Client: This site on the W2 domain of mouse eukaryotic translation initiation factor 5 mixes greasy side chains with acids and bases. How does a binder cover the nonpolar surface while accommodating the charges around it?

The target is: ERTVEERVNILFDFVKKKKEEGIIDSSDKEIVAEAERLDVKAMGPLVLTEVLFDEKIREQIKKYRRHFLRFCHNNKKAQRYLLHGLECVVAMHQAQLISKIPHILKEMYDADLLEEEVIISWSEKASKKYVSKELAKEIRVKAEPFIKWLKEAEEESSGG

My starting minibinder, 63 residues long, is: MSKKEFFEELKEQLEEIKEEAEAAGDDELAEEASFLIKGLKNGEYIRPVILLNERMGRDLDDD

Consultant: We can compare each design with the parent, meaning the best design so far. All structures and outcomes here are computed predictions, and none is a measurement.

Client: For binding to the target, is Arg47Thr/Leu60Phe an upgrade or a downgrade?

Consultant: A predicted downgrade, so the parent stays. Binder Arg47, in helix 3, hydrogen-bonds to target Asn9 and lies against Phe12, while Leu60, in the binder's tail loop, meets target Tyr81 and Tyr130. The variant cannot be placed reliably, and neither mutation can be blamed alone.

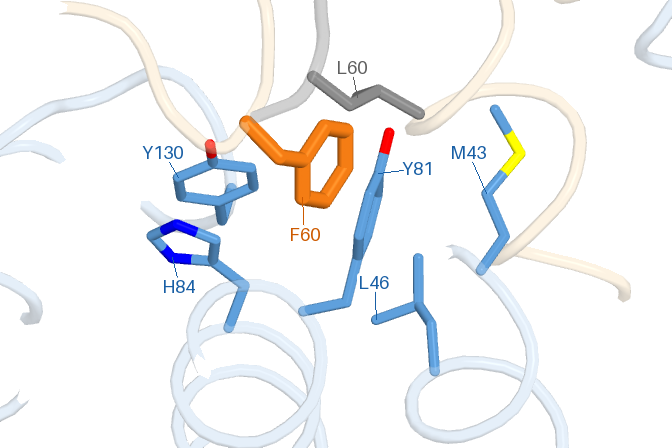
Leu60Phe is shown with the old side chain gray, the new one orange, and target residues including Tyr81 and Tyr130 blue. Only one of the repeated predictions is pictured each time, with dashes for its possible hydrogen bonds; only those that persist from model to model count as bonds in the text.

Client: How does Phe6Tyr/Val49Ile look for binding?

Consultant: Very promising: predicted binding improves greatly, and this becomes the parent. In helix 1, Tyr6 keeps target Ala91, Met92 and Val131, loses Cys88, and adds a hydrogen bond to the Tyr130 backbone. In helix 3, Ile49 touches target Tyr130 as valine did. The binder's tail also gains contacts. This pair alone cannot tell us which mutation matters.

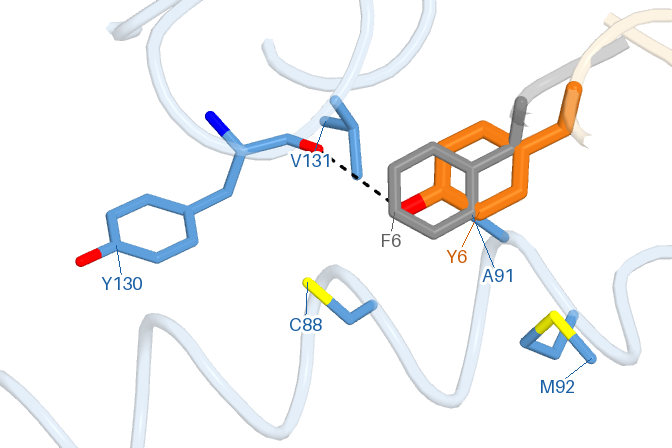
Phe6Tyr is shown with target Cys88, Ala91, Met92, Tyr130 and Val131.

Client: Estimate whether Leu60Phe/Asp61Val improves, impairs or maintains binding.

Consultant: Likely impairs, by a large predicted margin. In the tail, Phe60 keeps leucine's partners and reaches target Val4, but Val61 gives up aspartate's salt bridge to target Arg80 and hydrogen bond to His84. Losing those polar interactions may be the cost, though the two mutations are not separated.

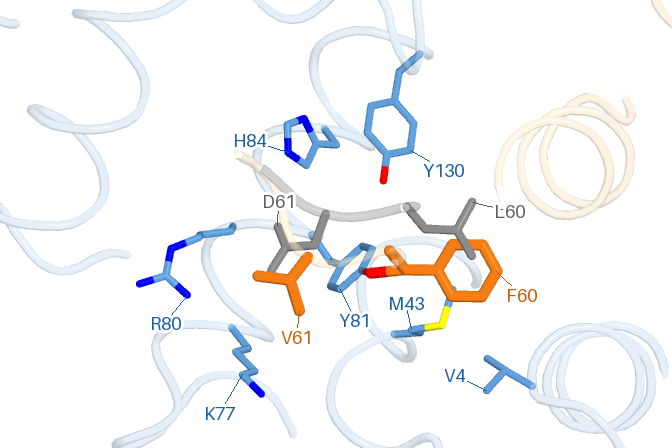
Leu60Phe/Asp61Val is shown with target Val4, Met43, Arg80, Tyr81 and His84.

Client: Is Tyr45Met an upgrade or a downgrade?

Consultant: Neither; a sideways move in the predictions, so Tyr45 stays. At this helix 3 position, methionine retains the backbone hydrogen bond to target Glu50 and still covers Cys88 and Met92. A flexible nonpolar chain apparently can stand in for the ring.

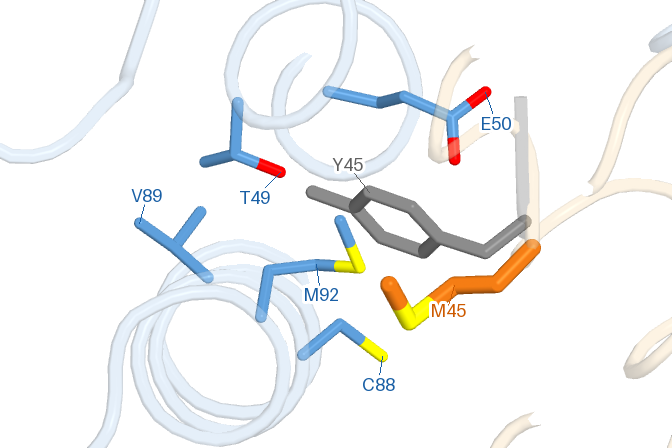
Tyr45Met is shown with target Glu50, Cys88 and Met92.

Client: How does the reversal Ile49Val look?

Consultant: Unremarkable, with predicted binding about unchanged, and the parent keeps Ile49. Both branched side chains rest against target Tyr130, so the extra carbon seems to matter little while the binder carries Tyr6.

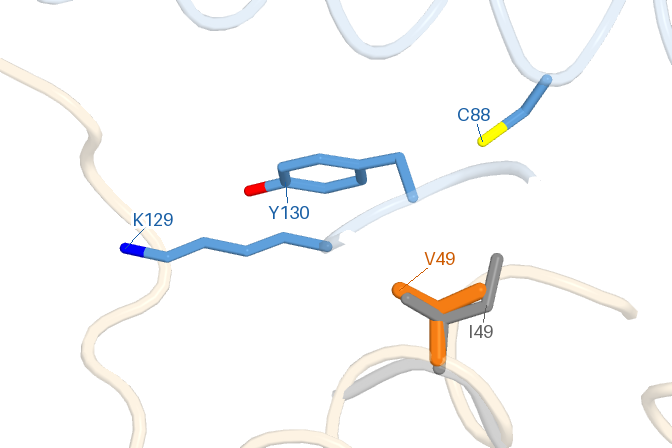
Ile49Val is shown with target Cys88, Lys129 and Tyr130.

Client: What is your estimate for Asn53Tyr/Asp62Thr?

Consultant: It is expected to impair binding severely. In the parent, Asn53 of helix 3 hydrogen-bonds to the backbone of target Lys129. The tail's Asp62 forms a salt bridge with that lysine and a hydrogen bond to target Ser127. The variant has no dependable placement; disruption of this polar network is plausible, but either mutation could be responsible.

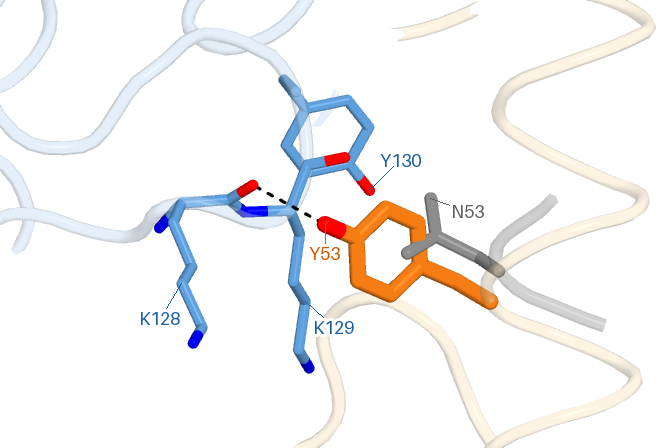
Asn53Tyr is shown with target Lys128, Lys129 and Tyr130.

Client: Would Asp59Gln be an upgrade or a downgrade?

Consultant: Probably a downgrade, though the prediction is uncertain, and Asp59 stays. This tail position bonds to target Lys129 through its own backbone either way, so the direct contact explains little. Removing a negative charge near a lysine may be unfavorable.

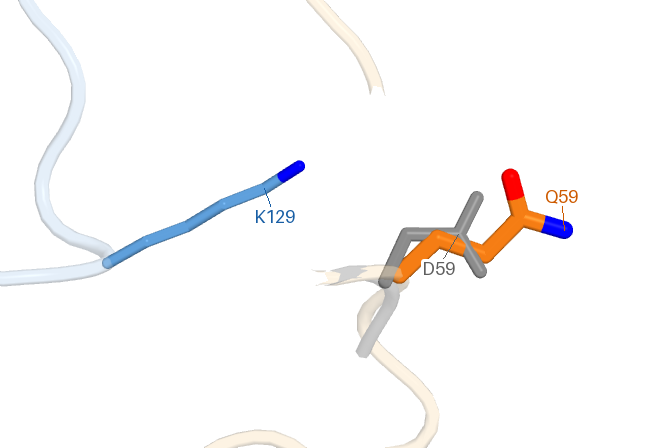
Asp59Gln is shown with target Lys129.

Client: How does going back with Tyr6Phe look?

Consultant: Promising: modelled binding improves, making this the parent. Phenylalanine keeps target Ala91, Met92 and Val131 while dropping the hydrogen bond to Tyr130. Perhaps that bond does not repay the cost of stripping water from the hydroxyl. Only Val49Ile now separates the parent from the start, so isoleucine appears useful alongside Phe6, although it made little difference alongside Tyr6. The contacts do not explain that dependence.

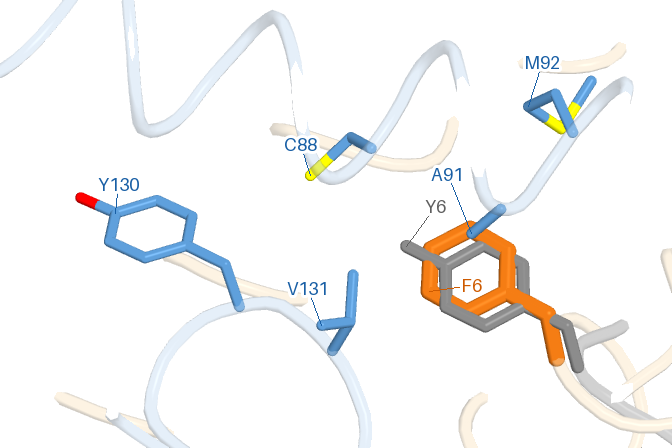
Tyr6Phe is shown with target Ala91, Met92, Tyr130 and Val131.

Client: Does Tyr45Lys improve, impair or maintain binding?

Consultant: Likely impairs, and the computed loss is large. Lysine keeps the backbone hydrogen bond to target Glu50 and even adds a salt bridge to it. However, it also brings a charge beside target Cys88 and Met92. Since methionine is tolerated here, I infer that this patch prefers an uncharged, hydrophobic cover.

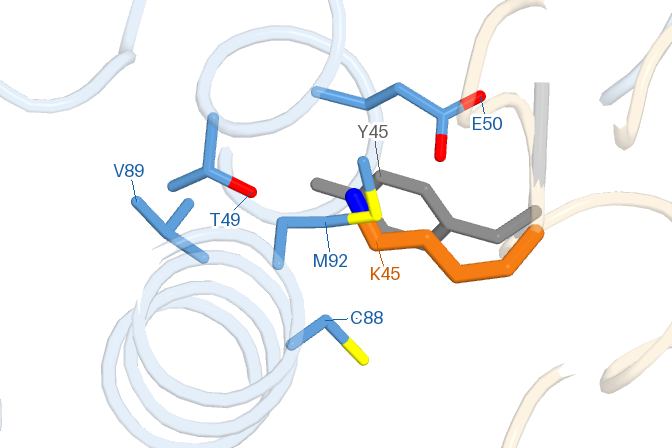
Tyr45Lys is shown with target Glu50, Cys88 and Met92.

Client: Is Ile46Met an upgrade or a downgrade?

Consultant: A predicted upgrade, carried forward as the parent. This helix 3 residue still touches target Phe12, Leu46 and Cys88, and keeps its backbone hydrogen bond to Glu50. Methionine trades packing against target Glu50 for contact with Tyr130. Its longer, unbranched chain may fit this nonpolar pocket better.

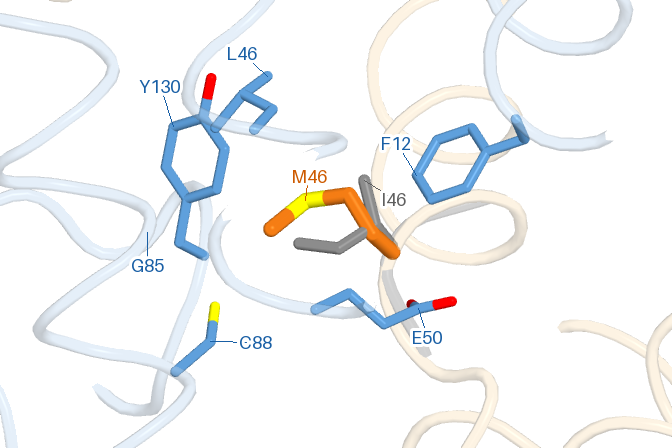
Ile46Met is shown with target Phe12, Leu46, Glu50, Cys88 and Tyr130.

Client: How does Phe6Tyr look on this parent?

Consultant: Poor; predicted binding deteriorates, so Phe6 remains. Tyrosine again bonds to the backbone of target Tyr130 and touches Val131, but it loses Cys88 and Ala91. Both isolated comparisons favor phenylalanine, suggesting that a plain ring suits this surface.

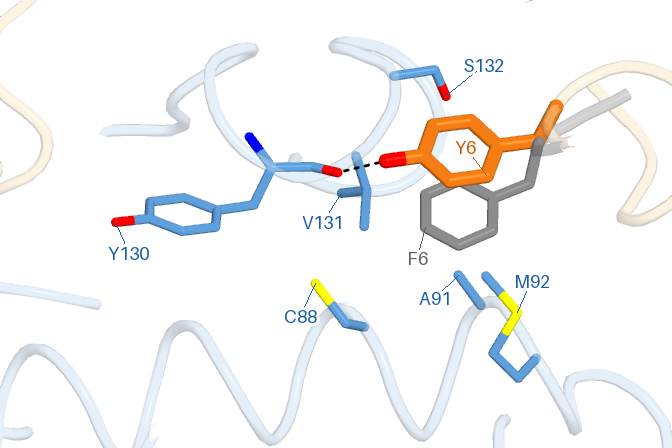
Phe6Tyr is shown with target Cys88, Ala91, Met92, Tyr130 and Val131.

Client: Estimate the effect of Ser2Thr on binding.

Consultant: It is predicted to maintain binding, and the parent is unchanged. Serine, in the binder's opening loop, only grazes target Gln94, and threonine brushes Gln94 and Ala91. An added methyl group probably has little to do at this edge.

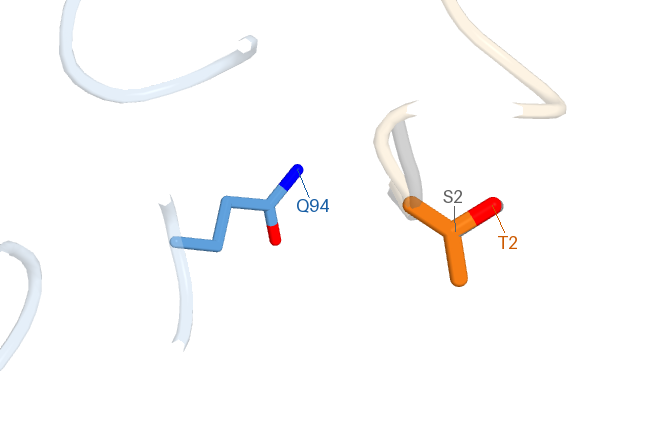
Ser2Thr is shown with target Gln94.

Client: Is Arg47Ser an upgrade or a downgrade?

Consultant: A large predicted downgrade. The parent's arginine lies along target Asn9 and Phe12 and forms a salt bridge with Asp13, despite nearby Lys16. With serine, the binder cannot be positioned with confidence. Serine is presumably too short to replace that packing, and it lacks the charge. The earlier design containing Arg47Thr fits this reading.

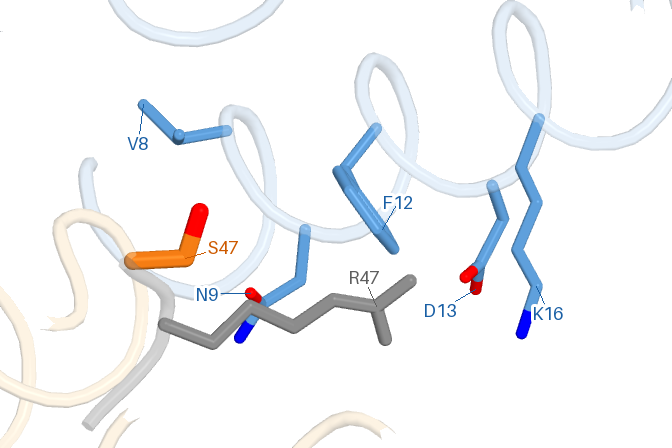
Arg47Ser is shown with target Asn9, Phe12, Asp13 and Lys16.

Client: How does Asp61Gln look for binding?

Consultant: Poor; modelled binding weakens, so Asp61 stays. Glutamine hydrogen-bonds to the backbone of target Lys77 and leans on Arg80 and Tyr81, but the salt bridge to Arg80 is gone. Together with the design containing Asp61Val, this suggests that the negative charge matters.

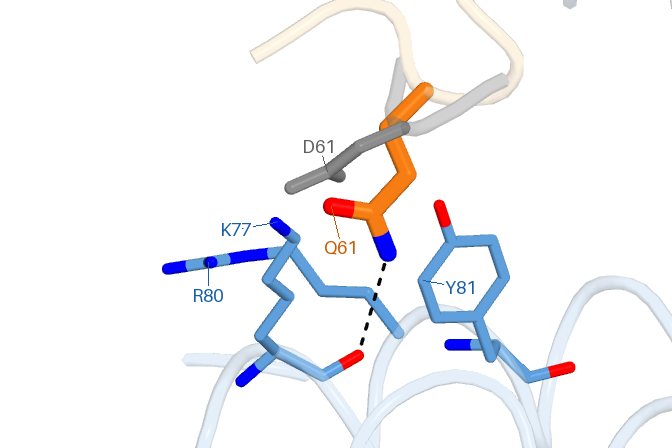
Asp61Gln is shown with target Lys77, Arg80 and Tyr81.

Client: Would Glu54Phe improve, impair or maintain binding?

Consultant: Likely maintains, according to the prediction, so Glu54 is kept. Phenylalanine removes a negative charge on helix 3 near target Glu5 and touches both Val4 and Glu5. A few contacts elsewhere disappear, which might offset any relief from repulsion.

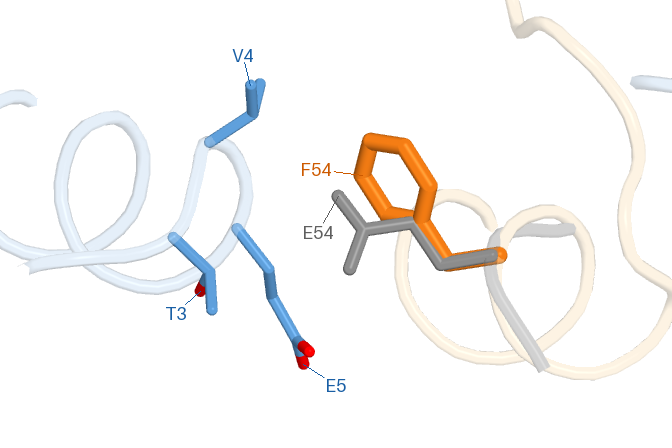
Glu54Phe is shown with target Thr3, Val4 and Glu5.

Client: Which design comes out best overall?

Consultant: The one carrying Val49Ile/Ile46Met. It is predicted to bind far better than the start, and its interface is modelled with confidence.

Its sequence is: MSKKEFFEELKEQLEEIKEEAEAAGDDELAEEASFLIKGLKNGEYMRPIILLNERMGRDLDDD

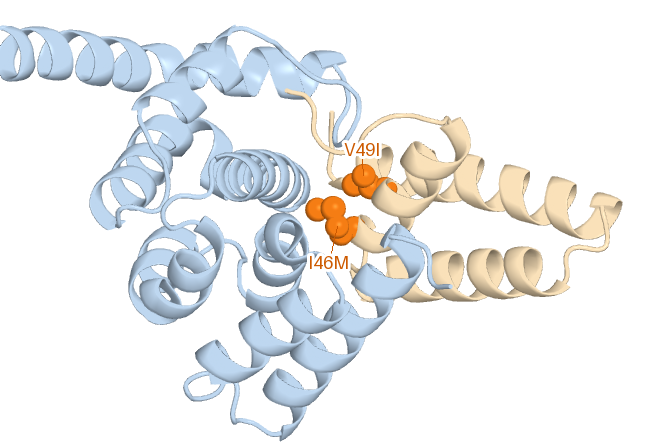
The whole complex is shown with the target pale blue, the binder pale orange, and the side chains from Ile46Met/Val49Ile as orange spheres.

Client: So what does this target want from a binder?

Consultant: The predictions favor a hydrophobic center. That means binder Phe6 against target Cys88, Ala91 and Met92, tyrosine or methionine at binder position 45, and a flexible Met46 reaching between target Phe12 and Tyr130. Binder Ile49 also meets that tyrosine, though its advantage depends on context.

Around this center, they favor complementary charges: binder Arg47 beside target Asp13, and binder Asp61 beside target Arg80. Binder Asn53, Asp59 and Asp62 look worth keeping near target Lys129, on weaker evidence. The substitutions at binder positions 2 and 54 make little difference.

They disfavor a hydroxyl on the ring at binder position 6, lysine at 45, a short side chain at 47, and loss of the acid at 61. An extra hydrogen bond or salt bridge may not pay for bringing a polar group onto this target's nonpolar patch.